The starting design was an antibody Fv directed at the Ssb-like OB fold of a single-stranded DNA binding protein.

Target sequence: MQISELKPAMNEVKLTAKIVELKEPREVMTKFGTATTLIEATLEDESGTIKLTLWGKQAEGLEEGSEVEINGGFTKEFRDELQLGLGKKGSIKAV

Starting design: VH: EVQLVQSGAEVKKPGESLKISCKGSGYTGTKIFDGWVRQMPGKGLEWMGIIDFSDSDTRYSPSFQGQVTISADKSITTAYLQWSSLKASDTAMYYCARKEWDGGKLLSMLWGQGTLVTVSS VL: DIVMTQTPLSSPVTLGQPASISCRSSQSVEFAFGLDFLSWLQQRPGQPPRLLIYEADDRASGVPDRFSGSGAGTDFTLKISRVEAEDVGVYYCMQSTDEPVTFGGGTKVEIK

Computed backbone of the complex, before any changes:
Amino acid sequence: MQISELKPAMNEVKLTAKIVELKEPREVMTKFGTATTLIEATLEDESGTIKLTLWGKQAEGLEEGSEVEINGGFTKEFRDELQLGLGKKGSIKAV
Amino acid sequence: EVQLVQSGAEVKKPGESLKISCKGSGYTGTKIFDGWVRQMPGKGLEWMGIIDFSDSDTRYSPSFQGQVTISADKSITTAYLQWSSLKASDTAMYYCARKEWDGGKLLSMLWGQGTLVTVSS
Amino acid sequence: DIVMTQTPLSSPVTLGQPASISCRSSQSVEFAFGLDFLSWLQQRPGQPPRLLIYEADDRASGVPDRFSGSGAGTDFTLKISRVEAEDVGVYYCMQSTDEPVTFGGGTKVEIK
């Protein structure tokens, strides 16, 4: 499916797109000692762009400029912006 | 391999003070948190609070706020749990748990062997 | 406080057979987009707790691959694909998304 077809609260999203921005990993830490790594990316296809939020190991092996295939994605609005994430069984891989 | 060693078992009377310790052999991460967990005899686990070694920022479960003091000495990689006045209801096993992080990745989560505190009149 | 409810309370299993433990939370433990700060601990008889799984499905270092975690939001599962004698003990789920950190009541795994 294309990025422009995405709506809030979708599951099992499958798409192919290019990583046009891959930000540096950032530490996210709670005040009670739980932390993770946030990796923010922007995906682009012919229909548009969408932000992709990845956590920890989900971003391993990804490079800016790569074409990637998303399986098992989900969508959610955050700060009035539609964003894409990976579900627990979701994947992102270079094609 | 890093291990946490807690101070030995304590037998106390109500009203006495107590400070128990949890010492590590060192640390490799950039962020270290030491938490304390109570396990009453035959019961499950209860989170008491946590301290950030870098700035001594300390947070308590509401159930334990004002009941105990958590502190740390970074120079010897040691955390402490202390009571100013013990109650019989403080009888329990006390575990420390240490999380080490680097760049948002969990390097380790270790548990001490436990310190049995017995408070009896 | 987020209440964590585990089922079953006791799980007698035949050696070499699978075991499955459920943990349900009273509120979502999602910290952020697709990330749940849900952990599983193992407490063998007479021993301190040990971390098995963090972030719902990531195995801690040194944990055998027969242990796996799954789930999201309010429903989580720990699976042991083939129970061994050393797996006897009590298993706890733990959420660290919201203060205070809270634990499930525990599930006892034993060999029948």

All structures and binding outcomes here were computed predictions, not laboratory measurements. HC and LC mark the binder's heavy and light chains, each numbered sequentially rather than by an antibody scheme.

Both chains gathered around the target stretch from Glu27 to Thr37, two strands joined by a loop. HC CDR1 and CDR2 met target Met29, Lys31 and Phe32, while HC CDR3 hydrogen-bonded along the strands. LC CDR1 lay against the same stretch and extended to target Trp55 and Phe74.

Step 1 combined HC G104V, LC F33L and LC F37W. With these replacements in place, predicted binding fell sharply. The HC Gly104 backbone had bonded to target Glu27, LC Phe33 had rested near target Phe74, and LC Phe37 had covered target Thr30, Thr34 and Thr36. The variant could not be placed reliably, so the cause stayed unresolved.

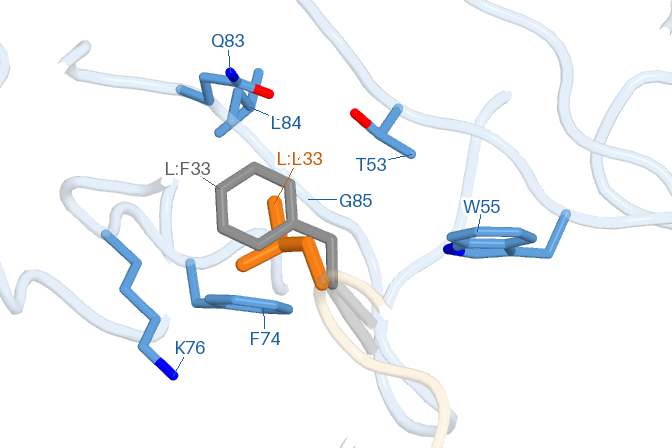
LC F33L near target Trp55, Phe74 and Lys76, with the old side chain gray, the new one orange and target residues blue. These views use one predicted model apiece and draw its polar contacts as dashes; the text follows the consensus of the predictions, so the two can differ.

Step 2 tried HC F33Y, HC W101H and LC F31Y. The modelled interaction suffered badly. The original HC rings had both contacted target Met29 and Gly33, and LC Phe31 had touched target Val28 and Thr30. Although all three positions stayed aromatic, no dependable pose emerged.

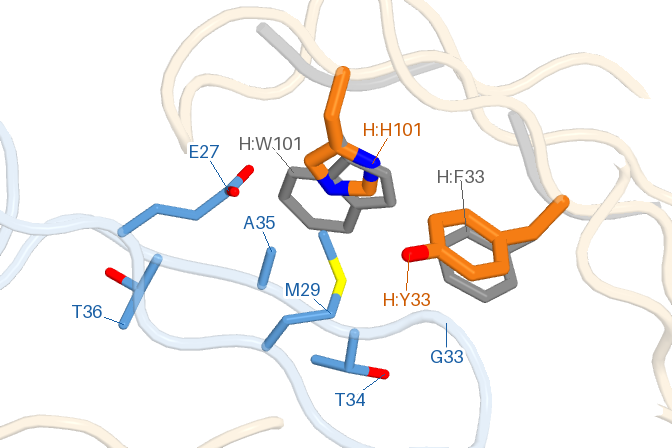
HC W101H and HC F33Y, overlaid on the earlier pose, near target Met29, Gly33 and Ala35.

Step 3 made HC W101L alone. The variant was a worse predicted binder than the incumbent, the best design so far. HC Trp101 had spread across target Met29, Gly33, Thr34 and Ala35 and hydrogen-bonded to the Gly33 backbone. Leucine offers neither a flat ring nor a side-chain donor, which may explain why the pose became uncertain.

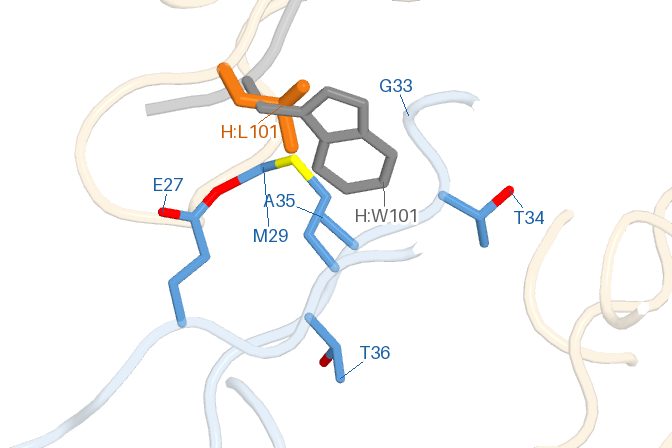
HC W101L beside target Met29, Gly33, Thr34 and Ala35.

Step 4 introduced HC R59Q. The variant showed essentially unchanged computed binding and was not kept. Glutamine preserved the contact with target Lys31 while removing a positive charge beside it, suggesting that the repulsion had cost little.

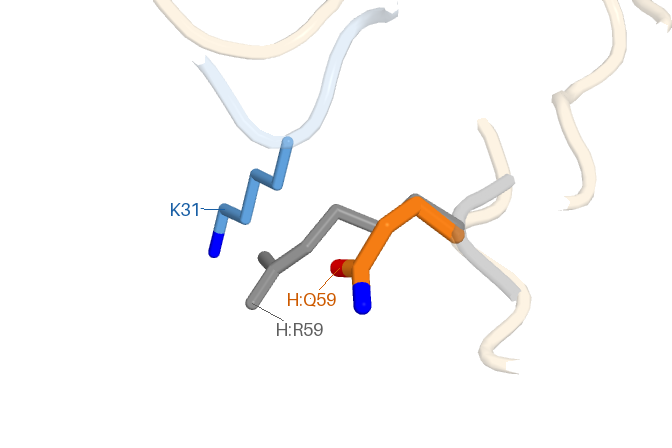
HC R59Q beside target Lys31.

Step 5 grouped HC W101L, LC L35R and LC E55S. The call was that predicted binding was far down. LC Leu35 had leaned on target Thr36 and Trp55, and LC Glu55 had bonded to Thr36. The HC replacement had already hurt alone, and without a trustworthy pose the LC contributions remained unknown.

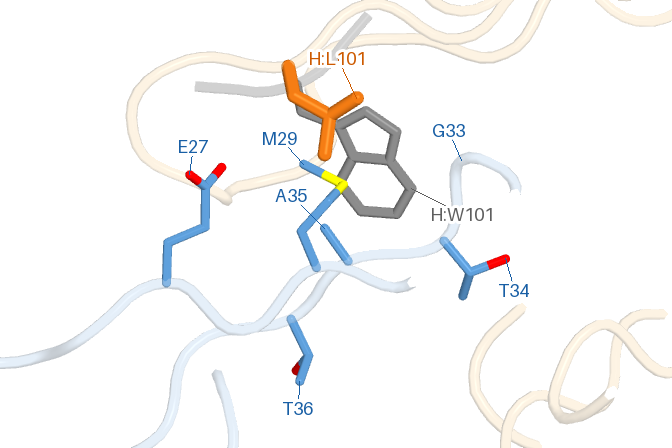
HC W101L, overlaid on the earlier pose, near target Met29 and Gly33 through Thr36.

Step 6 made HC W101Y. The variant was predicted to bind the target more strongly than the incumbent, and took its place. Tyrosine gave up target Met29 but kept the packing on Thr34 and Ala35, and bonded to the backbone of Ala35 as well as Gly33. HC Lys99 also reached the Gly33 backbone, while LC Asp36 lost its salt bridge to target Lys88. A ring tipped with a hydroxyl probably suited this exposed backbone.

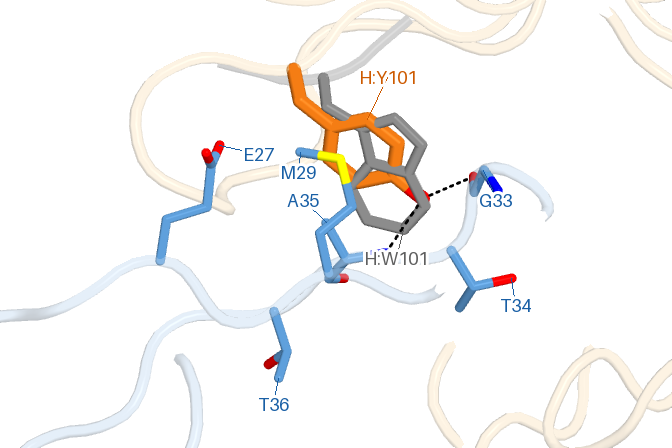
HC W101Y beside target Gly33, Thr34 and Ala35.

Step 7 added HC G103R, HC G104Q and LC F37H. With these in place, modelled binding dropped steeply, and no reliable pose remained. The glycine backbones had bonded to target Glu27, Thr36 and Thr37, and LC Phe37 had lain on Thr34 and Thr36. New side chains may have crowded the close approach of HC CDR3, though the histidine could also have contributed.

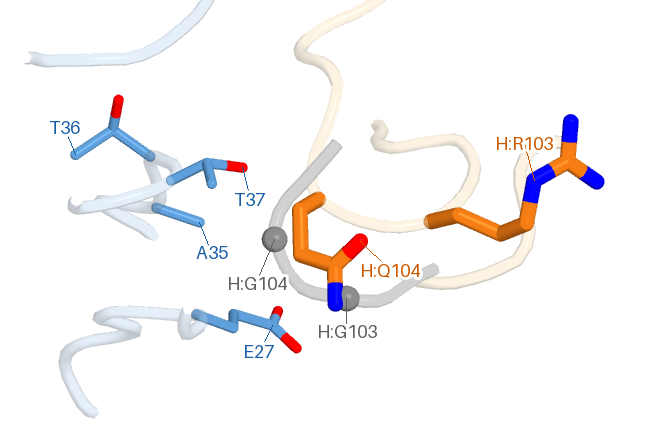
HC G103R and HC G104Q near target Glu27, Thr36 and Thr37.

Step 8 brought together HC F33Y, LC F33P and LC E99G. The predicted interaction benefited greatly, and all three were carried forward. HC Tyr33 kept the contacts with target Met29 and Gly33. LC Pro33 left target Lys76, Leu84 and Gly85, sat against Trp55 and Phe74, and made its backbone hydrogen bond to Gln58 instead of Trp55. LC Gly99 only grazed target Phe32, where glutamate had packed. Some contacts elsewhere disappeared, including the bond from HC Tyr101 to target Gly33. Proline often fits well against aromatic rings, but no single replacement could be credited.

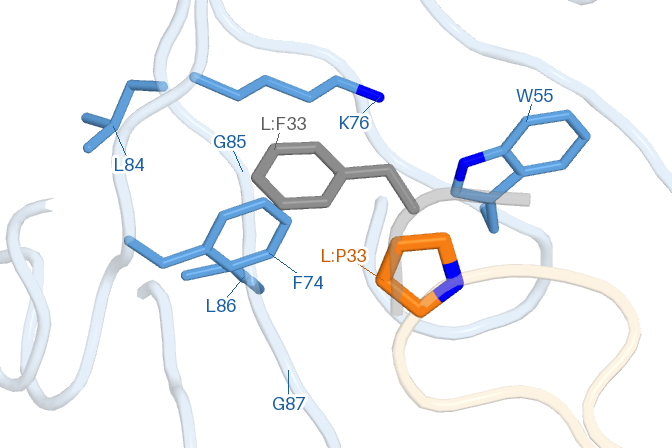
LC F33P near target Trp55, Phe74 and Lys76.

Step 9 tested LC F31R. The variant was expected to be a far worse binder than the incumbent. Phenylalanine had covered target Val28, Thr30 and Thr36, whereas arginine found no lasting contact, and LC Phe37 also slipped off Thr30. This methyl-rich patch apparently preferred a nonpolar ring to a flexible, charged chain.

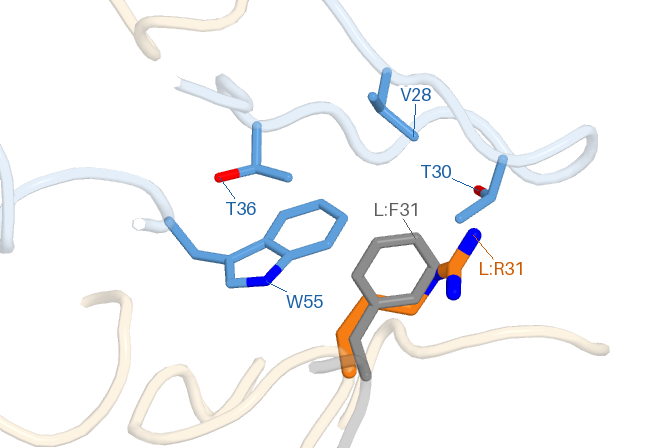
LC F31R near target Val28, Thr30 and Thr36.

Step 10 applied the reversions HC Y33F, HC Y101W and LC P33F. The variant showed much poorer predicted binding. HC Phe33 held the same contacts, but HC Trp101 bonded to the backbone of target Gly33 instead of Ala35, and LC Phe33 lacked proline's contacts with target Trp55 and Gln58. LC Asp57 also lost its salt bridge to target Lys57. The result agreed with steps 6 and 8 without separating the replacements.

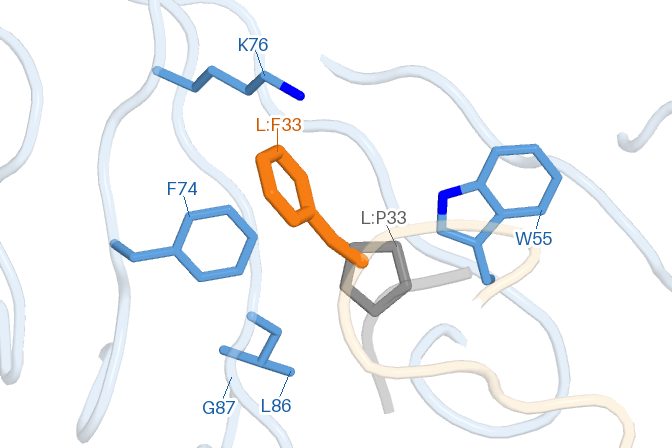
LC P33F near target Trp55, Phe74 and Lys76.

Step 11 made LC G99L. Computed binding was down. Leucine packed against target Phe32, but HC Trp47 lost that residue and HC Arg59 lost its packing on target Lys31. Bulk here may have interfered with the target loop settling against the HC.

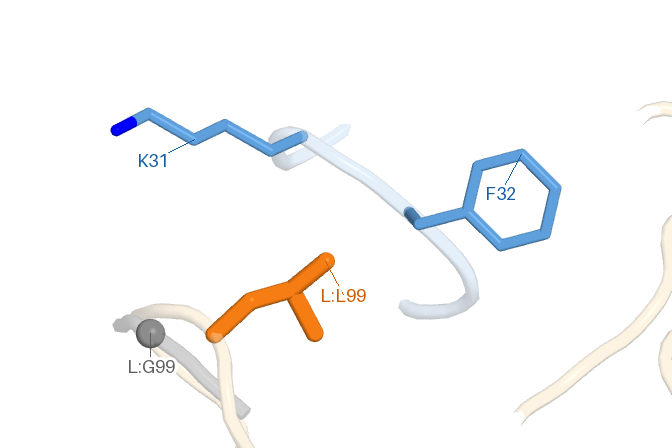
LC G99L beside target Lys31 and Phe32.

Step 12 combined LC A32D, LC P33F and LC G99E. The variant was predicted to bind far less strongly than the incumbent. LC Asp32 put a charge against target Trp55, where alanine had sat. LC Phe33 touched a broader surface than proline had, and LC Glu99 met target Phe32 as HC Trp47 again lost it. The salt bridge from LC Asp57 to target Lys57 also went. Wider contact at the replaced positions evidently did not ensure a better interface.

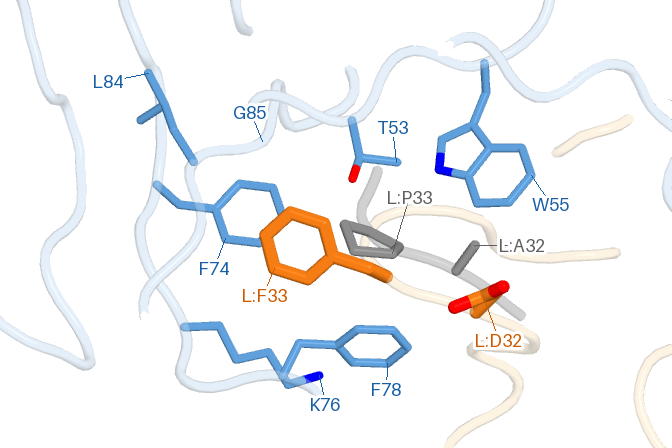
LC P33F and LC A32D near target Trp55, Phe74 and Lys76, with the old binder overlaid on the new pose.

Step 13 tried HC Y101T. With threonine in place, predicted binding fell heavily. It merely brushed target Glu27, abandoning tyrosine's contacts with Thr34 and Ala35, and HC Lys99 lost its bond to target Gly33. A hydroxyl seemed insufficient without the ring's reach and surface.

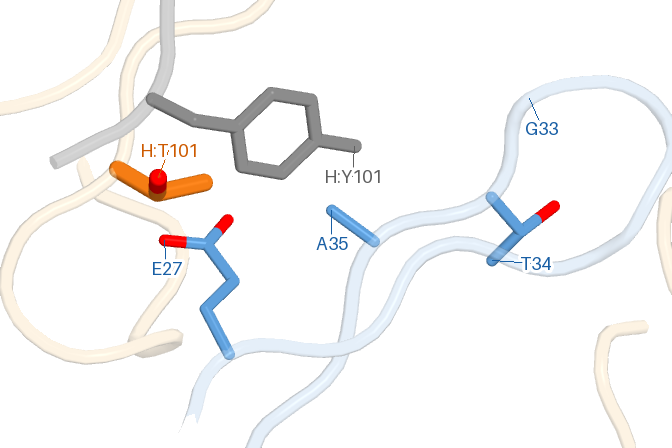
HC Y101T near target Glu27, Thr34 and Ala35.

Step 14 introduced LC F31L, LC F37W and LC S96K. The computed interaction suffered severely. The phenylalanines had together covered target Val28, Thr30, Thr34 and Thr36, and the serine had bonded to Thr34. Altered shape and added charge may have spoiled that fit, but the pose was too uncertain to tell.

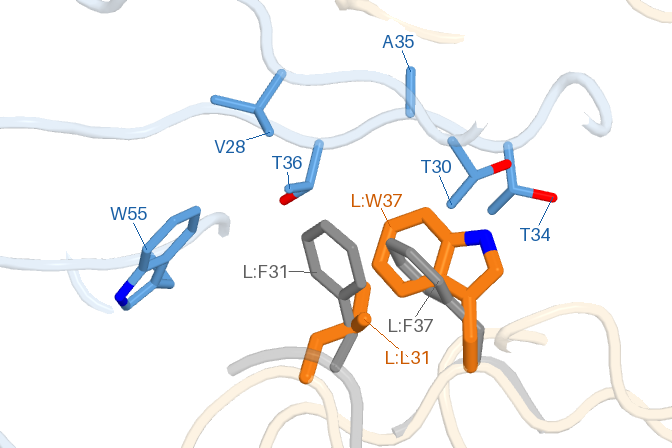
LC F31L and LC F37W, overlaid on the earlier pose, near target Val28, Thr30, Thr34 and Thr36.

Step 15 made HC K31V. The variant was about as good a predicted binder as the incumbent, which stayed. Valine touched target Met29 as lysine had, suggesting that this contact needed hydrocarbon rather than charge.

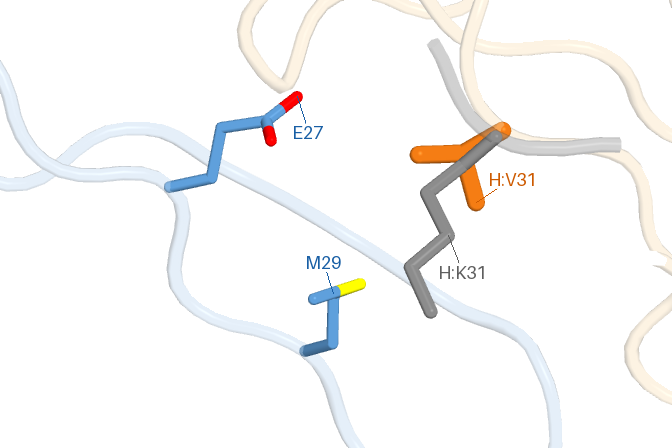
HC K31V near target Glu27 and Met29.

Step 16 grouped HC R59E, LC D36E and LC S96W. The variant showed poorer modelled binding. HC Glu59 removed the like charge beside target Lys31, and LC Glu36 formed a salt bridge with target Lys88. LC Trp96 bonded to target Thr34 through its backbone, in place of serine's bond, and LC Phe37 lost target Thr30. Tryptophan's bulk may have outweighed the better charge pairing, though this was not isolated.

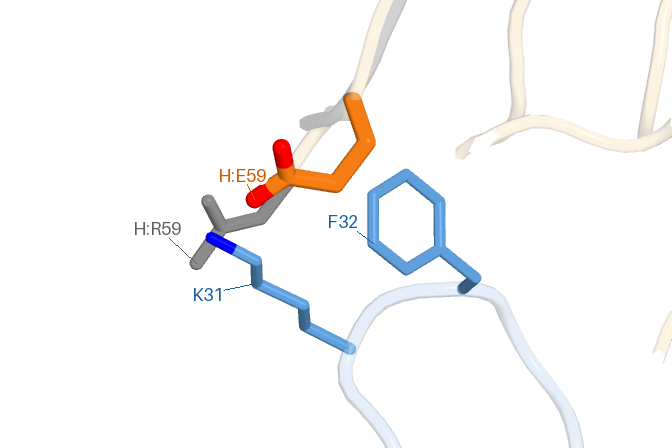
HC R59E beside target Lys31 and Phe32.

The best design overall came from step 8 and carried HC F33Y, HC W101Y, LC F33P and LC E99G. Its predicted binding was far better than the start's, with moderate confidence in the modelled interface.

Final design: VH: EVQLVQSGAEVKKPGESLKISCKGSGYTGTKIYDGWVRQMPGKGLEWMGIIDFSDSDTRYSPSFQGQVTISADKSITTAYLQWSSLKASDTAMYYCARKEYDGGKLLSMLWGQGTLVTVSS VL: DIVMTQTPLSSPVTLGQPASISCRSSQSVEFAPGLDFLSWLQQRPGQPPRLLIYEADDRASGVPDRFSGSGAGTDFTLKISRVEAEDVGVYYCMQSTDGPVTFGGGTKVEIK

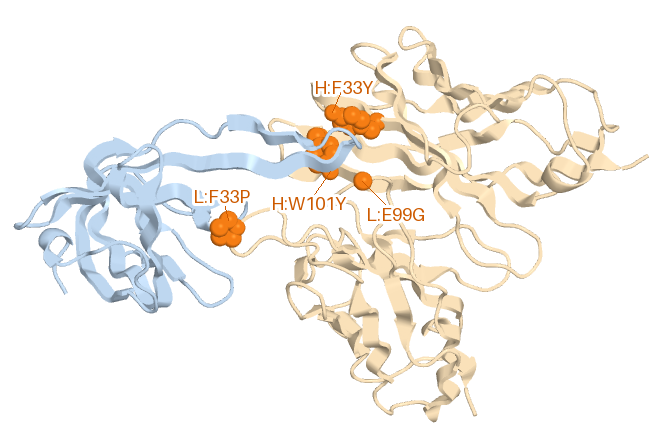
The final complex, with the target pale blue, the binder pale orange and side chains that differ from the start as orange spheres.

For this target, the predictions favored aromatic packing and backbone hydrogen bonds along Glu27 to Thr37. HC position 101 called for a large aromatic able to donate a hydrogen bond, with tyrosine ahead of tryptophan. LC Phe31 and LC Phe37 supplied nonpolar rings for the target's valine and threonine patch, while HC Lys99 and LC Ser96 bonded to target Thr34. LC Gly99 appeared to leave room for target Phe32 against the HC. Compact LC Ala32 and LC Pro33 seemed to suit the surface around target Trp55, and glycines suited HC positions 103 and 104, though those positions were only changed in combinations.

The predictions argued against leucine or threonine at HC 101, arginine at LC 31 and bulk at LC 99. Removing the charge at HC 31 or HC 59 made little difference, and extra local contacts were not favored when existing packing around the target's loop was lost.